Client: The patch I want to cover on this target poses a mixed problem. Oily helix side chains lie beside several arginines, with a proline-glycine loop at the edge. A binder has to bury grease and answer positive charge at once. The target is a non-specific lipid-transfer protein from flowering plants (Mesangiospermae), and the binder is an antibody Fv. Numbering runs straight along each chain.

Target: MKIHPVKGDRRVVVDSISLVDRLGPCINYLRAVGPLSPECCRGVSSLNRAAETTSDRQTACRCLKSANRRIPGLNQGAASSLPGKCNVNIGYPISPSVDCSKVK
Starting design, VH then VL: VH: EVQLVESGAEVKKPGASVKVSCKASGYLDEIDAITWVRQAPGQGLEWMGWIDLIRGRTNYAQRLQGRVTMTTDTSTSTAYMELRSLRSDDTAVYYCARGLKPELPILGAGLDPWGQGTLVTVSS VL: DIQMTQSPSSLSASVGDRVTITCRASQSISNNLNWYQQKPGKAPKLLISAARYLDSGVPSRFSGSGSGTDFTLTISSLQPDDFATYYCQQNRALPLTFGQGTKLEIK

Computed backbone of the complex, before any changes:
Amino acid sequence: MKIHPVKGDRRVVVDSISLVDRLGPCINYLRAVGPLSPECCRGVSSLNRAAETTSDRQTACRCLKSANRRIPGLNQGAASSLPGKCNVNIGYPISPSVDCSKVK
Amino acid sequence: EVQLVESGAEVKKPGASVKVSCKASGYLDEIDAITWVRQAPGQGLEWMGWIDLIRGRTNYAQRLQGRVTMTTDTSTSTAYMELRSLRSDDTAVYYCARGLKPELPILGAGLDPWGQGTLVTVSS
Amino acid sequence: DIQMTQSPSSLSASVGDRVTITCRASQSISNNLNWYQQKPGKAPKLLISAARYLDSGVPSRFSGSGSGTDFTLTISSLQPDDFATYYCQQNRALPLTFGQGTKLEIK
Repeated sequence: MKIHPVKGDRRVVVDSISLVDRLGPCINYLRAVGPLSPECCRGVSSLNRAAETTSDRQTACRCLKSANRRIPGLNQGAASSLPGKCNVNIGYPISPSVDCSKVK
Repeated sequence: EVQLVESGAEVKKPGASVKVSCKASGYLDEIDAITWVRQAPGQGLEWMGWIDLIRGRTNYAQRLQGRVTMTTDTSTSTAYMELRSLRSDDTAVYYCARGLKPELPILGAGLDPWGQGTLVTVSS
Repeated sequence: DIQMTQSPSSLSASVGDRVTITCRASQSISNNLNWYQQKPGKAPKLLISAARYLDSGVPSRFSGSGSGTDFTLTISSLQPDDFATYYCQQNRALPLTFGQGTKLEIK
């Protein structure tokens, strides 16, 4: 499907589609049925870099919180460990209970 | 927990329009959309389209293009499906259901929950 | 469009039987296959997402398997509550499409 974000570029606009797409290669790791791939970690780094403002980081947090609750078969331990295993500090936990309004 | 409650049954004549509402109670995630599915008596399930409750983006089944409009009212958490130029073969139960935005297939969640269904009968 | 074909169209079985229903996609849908149960007069109920993951509250006698084009739903020991119509559905691509259904009846 072709989507035209408000700013016209997926990388510039932080939204749920862009953020989830960057973490697509992580899905088998998140389900604890496959290894953590280099592609997954590149996606985590890309997510972190794309979230340039407080508003971007809060949006990313909400999108990750939503995906965390909706992925069939998600392993919470894998989700919680993902940024650290990729040597990326995103500044908040990936969890179904995180308060994204407090993300700076 | 999310619940979807639909408007009541309708009886219409050919050529009329119907507008079915689907009110969401509870928390919807930013990755969710409302999908509309209909089922003619004794028949299977037919996807009609979906709508993003937040941004109002839509996609419709090609068979229904030009006759269907889906809208939202974010202040009341309600989605609407309007089907125009009704024919007798539009007689069906119309369901709304929560599903993922179609751009997010990797997440893989199925449709859950479903509304209770709205019977629309089109007869002369 | 991705066509979904279920087999069989109907099935008679007894309580305690092992039941298998198959679903074939006209092209690869990876694991984007969902299963639903529907009883007369009721909305469909999600059983399984992503080919194999049981929805919350679904009894463990239900299981799903497959990837690509060929998928199965298995009920390991049929219970009275399981007599219903079952649908598979792909969510890989628009339009979303359903199998034609499998009606499971008491023998």

What holds the starting design in place?

Consultant: Everything here, structures and outcomes alike, is a structural model's prediction: plausible, but not tested by experiment. In that model, VH Asp29 and Asp32 in CDR-H1 pair with the target's Arg69 and Arg70, while VH Glu30 pairs with its Arg62. In CDR-H3, VH Leu104, Ile106 and Leu107 cover the oily part: Ile17, Val20, Gly24, Ile27 and Ile71. VL Tyr53 in CDR-L2 lies on Arg31, Pro72 and Gly73. This design is the first incumbent.

Client: Take two CDR-H3 positions. If I introduce VH p.Lys101Thr + p.Gly110Asp, does binding go down?

Consultant: Yes, it is predicted to drop, by a large margin, so the incumbent stays. Beforehand, VH Lys101 only grazes the target's Ser16, and VH Gly110 only grazes Arg70. With both replacements the model no longer places either residue dependably, so the contacts can't say which one does the harm.

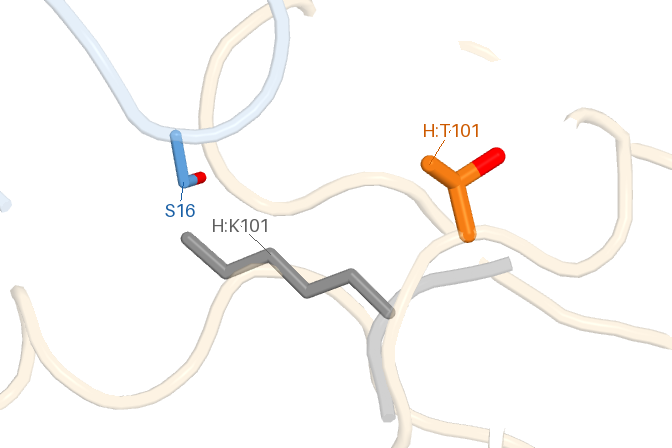
VH p.Lys101Thr near the target's Ser16, with the old side chain in gray, the new one in orange and the target in blue. Dashes in these pictures mark polar contacts in a single prediction; the description keeps to bonds found in a majority of the models.

Client: Now one replacement in CDR-H3 and one in CDR-L1. Is the VH p.Ile106Trp + VL p.Asn31Asp variant predicted to be the better binder here?

Consultant: Yes, predicted better, and both replacements carry forward. VH Ile106 reaches Gly24 and Ile27 on the target; Trp106 covers those plus Val20, Leu23 and Ile71. VL Asn31 merely grazes the target's Arg31, whereas Asp31 forms a salt bridge with it. A large aromatic on grease and an acid beside an arginine both make chemical sense, though the pair is judged together.

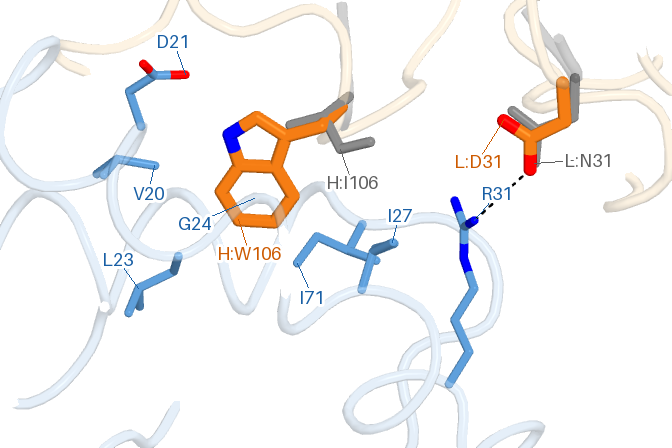
VH p.Ile106Trp and VL p.Asn31Asp, with the target's Val20, Asp21, Leu23, Gly24, Ile27, Arg31 and Ile71.

Client: Does VH p.Leu104Glu + p.Leu107Ile, again in CDR-H3, give this binder better affinity for the target than the incumbent has?

Consultant: No, the predicted affinity is far poorer, and the incumbent stays. VH Leu104 packs against the target's Val20 and Asp21; Glu104 finds no steady contact. VH Leu107 sits on Val20 and Ile71, but Ile107 only skims Arg70 and Ile71. The pose also shifts, costing VH Asp29 its contacts with Ser66 and Arg69. A charged side chain is probably a poor match for the oily surface, but the two effects can't be separated.

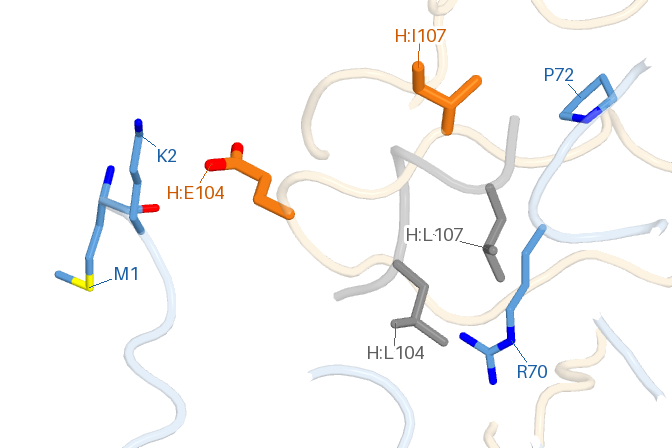
VH p.Leu104Glu and p.Leu107Ile, the old binder laid onto the new pose, with the target's Met1, Lys2, Arg70 and Pro72.

Client: If I introduce VH p.Leu104Pro + p.Trp106Gly, does binding go down?

Consultant: Yes, a plain drop is predicted, and the incumbent stays. Pro104 loses the contacts with the target's Val20 and Asp21. Gly106 keeps only a light touch on Val20, where Trp106 had covered five residues. New contacts from VH Asp29 and Ile31 in CDR-H1 don't make up for this. The likely reason is lost nonpolar bulk, with the blame shared between the two.

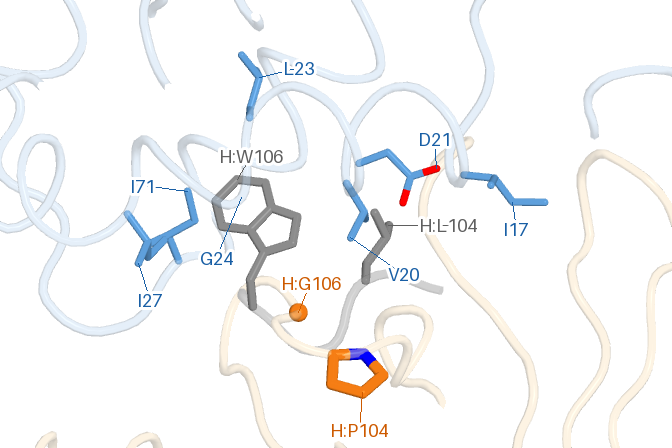
VH p.Leu104Pro and p.Trp106Gly, with the target's Ile17, Val20, Asp21, Leu23, Gly24, Ile27 and Ile71.

Client: Is the VH p.Glu30Asp + p.Leu104Ile variant, one replacement in CDR-H1 and one in CDR-H3, predicted to be the better binder here?

Consultant: Yes, predicted better, and both carry forward. Glu30 gives up its salt bridge with the target's Arg62, and the shorter Asp30 hydrogen-bonds to Ser16 instead. Position 104 stays oily, with Ile104 resting on Ile17 and Asp21 rather than Val20 and Asp21. VH Trp106 gains a hydrogen bond to Asp21 but leaves Ile71. The contacts don't show which replacement matters more.

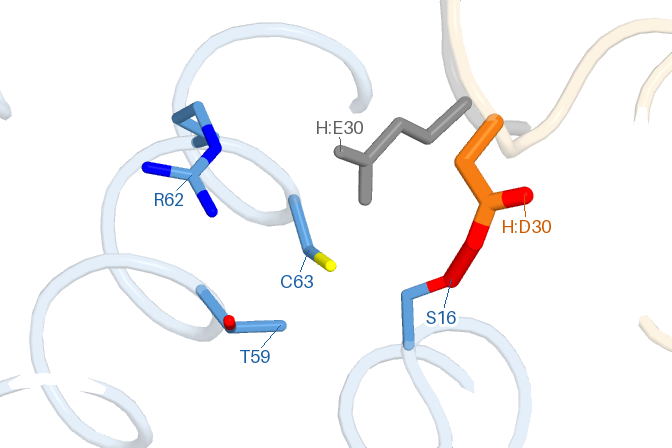
VH p.Glu30Asp, with the target's Ser16, Thr59, Arg62 and Cys63.

Client: Does VH p.Asp29Ser + VL p.Tyr53Ile give this binder better affinity for the target than the incumbent has?

Consultant: No, about equal affinity is predicted, so the incumbent stays. Ser29 loses the salt bridge with the target's Arg69 and barely reaches Ser66. Ile53 keeps Pro72 and Gly73 but lets go of Arg31. The pose shifts, and VH Leu107 gains a backbone hydrogen bond to Arg31, so new contacts may offset the losses.

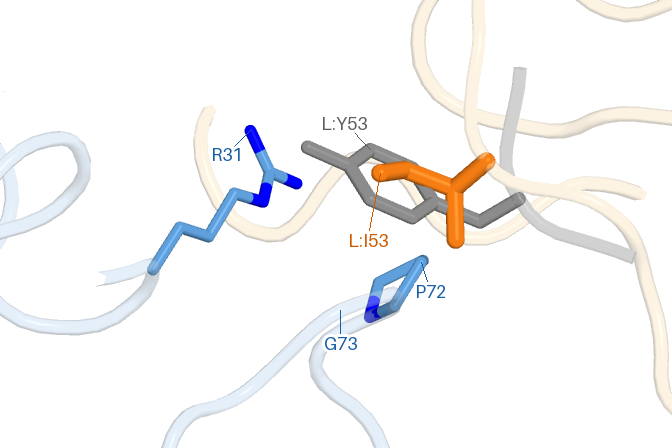
VL p.Tyr53Ile, with the target's Arg31, Pro72 and Gly73.

Client: Back in CDR-H1, if I introduce VH p.Asp29Val + p.Asp32Thr, does binding go down?

Consultant: Yes, a large drop is predicted, and the incumbent stays. Val29 still packs on the target's Ser66 but can't pair with Arg69. Thr32 loses the salt bridge with Arg70 and touches nothing steadily. Removing two negative charges beside two arginines is the likely problem. Since a design with Ser29 held level, Asp32 may be the greater loss, but nothing isolates it.

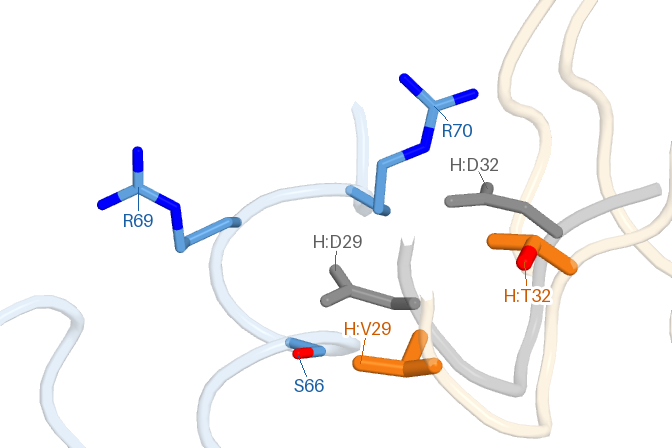
VH p.Asp29Val and p.Asp32Thr, with the target's Ser66, Arg69 and Arg70.

Client: Is the VH p.Asp29Glu + p.Asp30Glu variant, which keeps both charges, predicted to be the better binder here?

Consultant: No, predicted far worse, and the incumbent stays. Glu29 packs on the target's Ser66 but loses the salt bridge with Arg69. Glu30 gives up its hydrogen bond to Ser16 and only brushes Ser16, Thr59 and Cys63. The charge is unchanged, so the longer side chain is the likely misfit, at one position or both.

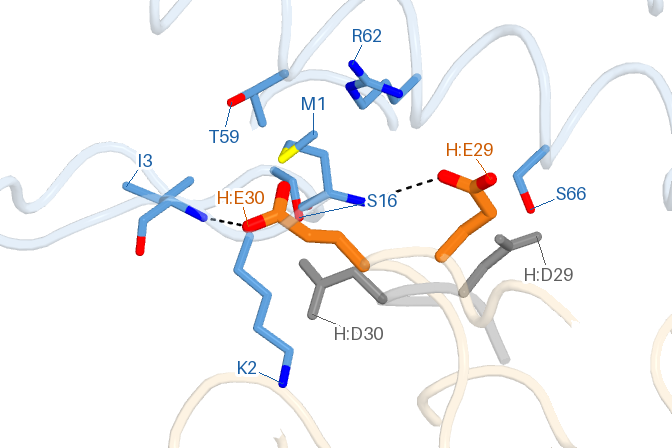
VH p.Asp29Glu and p.Asp30Glu, with the target's Met1, Lys2, Ile3, Ser16, Thr59, Arg62 and Ser66.

Client: Does VH p.Trp106Ile + VL p.Tyr53Gln give this binder better affinity for the target than the incumbent has?

Consultant: No, far poorer affinity is predicted, and the incumbent stays. Ile106 packs only on the target's Ile27, losing Val20, Asp21, Leu23 and Gly24. Gln53 holds Pro72 and Gly73 but drops Arg31, much as Ile53 did in a design that held level. That points towards the smaller side chain at 106, without proving it.

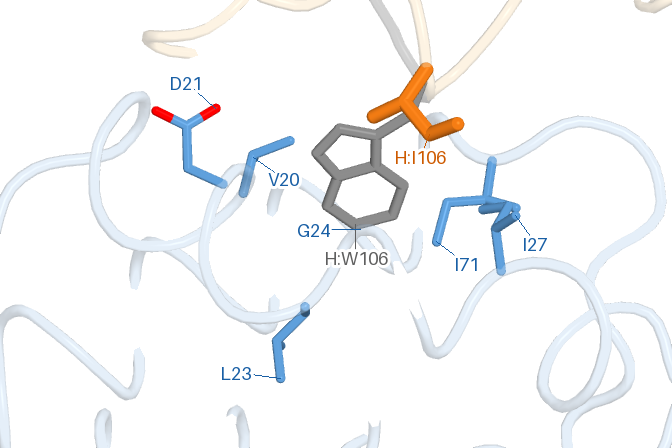
VH p.Trp106Ile, with the target's Val20, Asp21, Leu23, Gly24, Ile27 and Ile71.

Client: If I introduce VH p.Gly110Ser + VL p.Asp31Pro, does binding go down?

Consultant: Yes, a large drop is predicted, and the incumbent stays. Ser110 grazes the target's Arg70 just as Gly110 did. Pro31 carries no charge, so the salt bridge with Arg31 is gone and only a faint touch remains. That loss is the clearest change, though VH Asp30 also lets go of Ser16, and Ser110 isn't cleared.

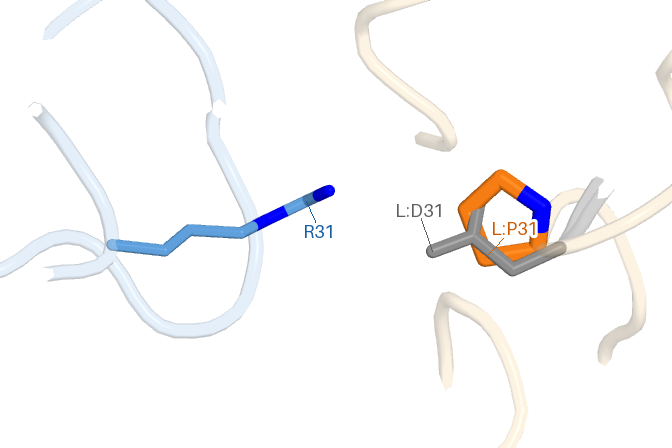
VL p.Asp31Pro, with the target's Arg31.

Client: Is the VH p.Leu28Ile + p.Trp106Gly variant predicted to be the better binder here?

Consultant: No, predicted far worse, and the incumbent stays. Position 28 in CDR-H1 has no steady target contact before or after. Gly106, by contrast, only brushes the target's Ile27 and Arg31, and the pose shifts. This comes closest to testing Trp106 by itself, and losing its bulk is the likely cause.

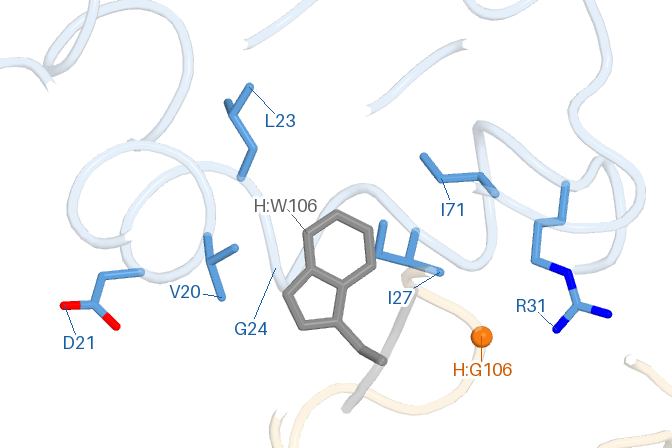
VH p.Trp106Gly, with the target's Val20, Asp21, Leu23, Gly24, Ile27, Arg31 and Ile71.

Client: Does VH p.Ile104Phe + p.Gly110Glu give this binder better affinity for the target than the incumbent has?

Consultant: No, far poorer affinity is predicted, and the incumbent stays. Phe104 packs on the target's Ile17 and Val20 but leaves Asp21. Glu110 brushes Pro72 instead of Arg70. Nearby, VH Ile31 loses Ser66 and Arg70, and VH Glu103 loses Ile17. Phe104 may be too big for its place, but the contacts don't settle it.

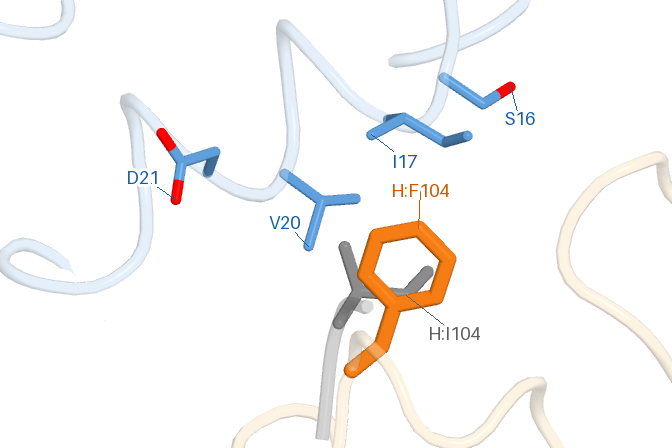
VH p.Ile104Phe, with the target's Ser16, Ile17, Val20 and Asp21.

Client: If I introduce VH p.Trp106Leu + VL p.Asp31Asn, does binding go down?

Consultant: Yes, a large drop is predicted, and the incumbent stays. Leu106 packs only on the target's Gly24, and the hydrogen bond to Asp21 disappears. Asn31, being neutral, merely grazes Arg31. Less bulk and a missing charge probably both count, in unknown shares.

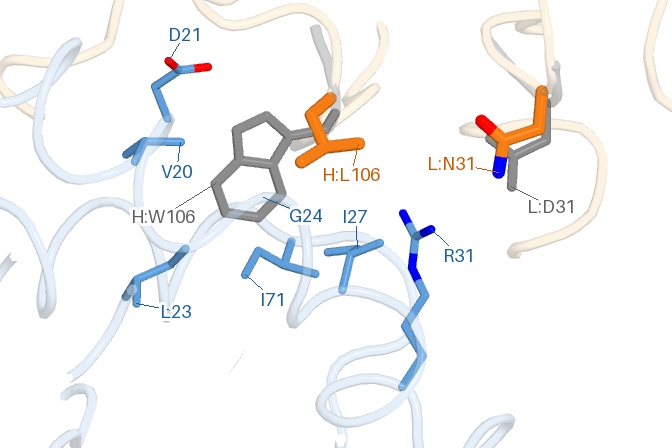
VH p.Trp106Leu and VL p.Asp31Asn, with the target's Val20, Asp21, Leu23, Gly24, Ile27, Arg31 and Ile71.

Client: Is the VH p.Leu107Asp + VL p.Ser49Arg variant, the second replacement being in the framework, predicted to be the better binder here?

Consultant: No, predicted far worse, and the incumbent stays. Asp107 gains a salt bridge with the target's Arg70 but abandons Val20, Ala67 and Ile71. Arg49 still packs on Pro72 and hydrogen-bonds to the backbone of Asn68 and Arg69. The pose shifts, and VH Asp29 and Asp30 lose Ser66 and Ser16. New polar contacts apparently don't repay the lost oily ones.

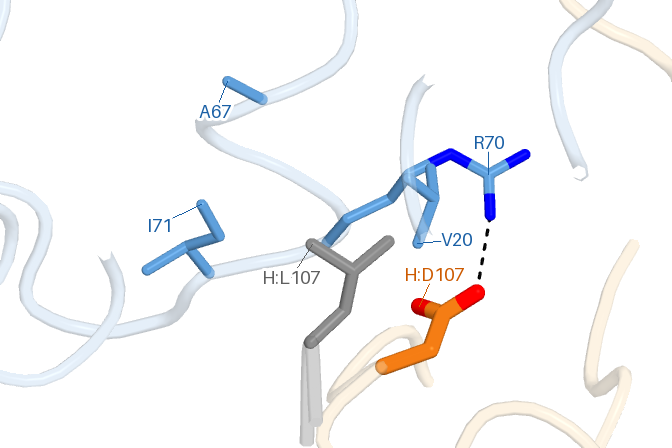
VH p.Leu107Asp, with the target's Val20, Ala67, Arg70 and Ile71.

Client: Does VH p.Ile31Tyr + VL p.Ser49Met give this binder better affinity for the target than the incumbent has?

Consultant: No, plainly poorer affinity is predicted, and the incumbent stays. Tyr31, in CDR-H1, packs on the target's Ser16, Val20, Cys63, Ser66 and Ala67 and hydrogen-bonds to the backbone of Cys63, but leaves Ile17 and Arg70. Met49 stays on Pro72, while VL Ala50 loses it. Tyr31 makes more contacts than Ile31 did, so the contacts don't explain this result.

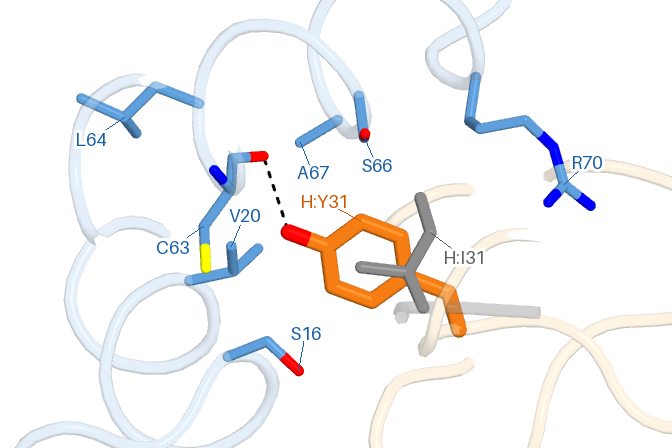
VH p.Ile31Tyr, with the target's Ser16, Val20, Cys63, Leu64, Ser66, Ala67 and Arg70.

Client: If I introduce VH p.Lys101Ala + p.Pro105Arg in CDR-H3, does binding go down?

Consultant: No, it is predicted to go up, and both carry forward. Ala101 still packs on the target's Ile17, as Lys101 did, and Arg105 touches nothing steadily, as with Pro105. The gains lie next door: VH Ile104 adds Val20, and VH Leu107 packs on Arg70 and makes a backbone hydrogen bond to Arg31. Why these replacements bring that about isn't clear from the contacts.

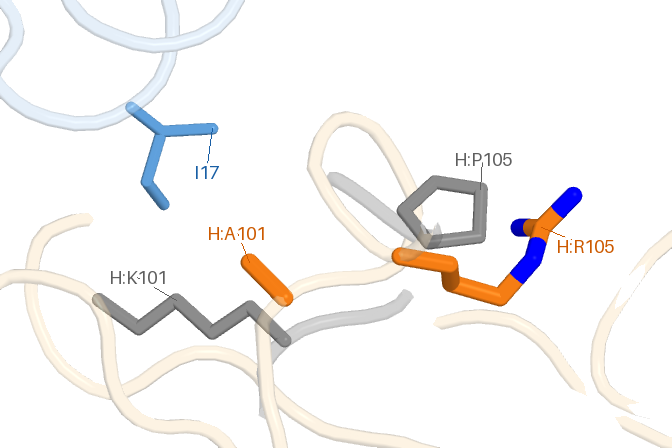
VH p.Lys101Ala and p.Pro105Arg, with the target's Ile17.

Client: So which design stands at the end?

Consultant: That last one, predicted far better than the starting design. It carries VH p.Glu30Asp, p.Lys101Ala, p.Leu104Ile, p.Pro105Arg and p.Ile106Trp, with VL p.Asn31Asp.

Final design, VH then VL: VH: EVQLVESGAEVKKPGASVKVSCKASGYLDDIDAITWVRQAPGQGLEWMGWIDLIRGRTNYAQRLQGRVTMTTDTSTSTAYMELRSLRSDDTAVYYCARGLAPEIRWLGAGLDPWGQGTLVTVSS VL: DIQMTQSPSSLSASVGDRVTITCRASQSISDNLNWYQQKPGKAPKLLISAARYLDSGVPSRFSGSGSGTDFTLTISSLQPDDFATYYCQQNRALPLTFGQGTKLEIK

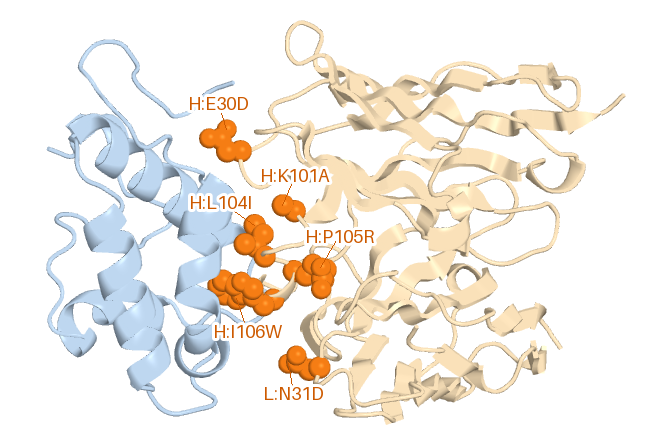
The whole final complex, target pale blue and binder pale orange, with the side chains that differ from the start as orange spheres.

Client: What does this target want from a binder?

Consultant: The predictions favor a broad oily centre ringed by short acids. VH 106 carries much of that centre and favors tryptophan: every design with glycine, isoleucine or leucine put there in its place fares worse. VH 104 favors a mid-sized aliphatic such as isoleucine; glutamate, proline and phenylalanine all sit in losing designs. VH 107 favors leucine, though its isoleucine and aspartate versions were each tried alongside another replacement.

Around the centre, aspartate suits VH 30, near the target's Ser16, and VH 32, facing Arg70. Aspartate at VL 31 answers Arg31. VH 29 looks more forgiving, since a design with serine there held level. VL Tyr53 rests on the proline-glycine loop, and isoleucine may serve too.

What to avoid is trimming Trp106, putting charge into the oily centre, or lengthening the CDR-H1 acids. It also seems wise to leave VH Gly110 alone: aspartate, serine and glutamate there all appear in much weaker designs, though never as the only change. Nor is adding contacts a safe guide by itself, as Tyr31 shows.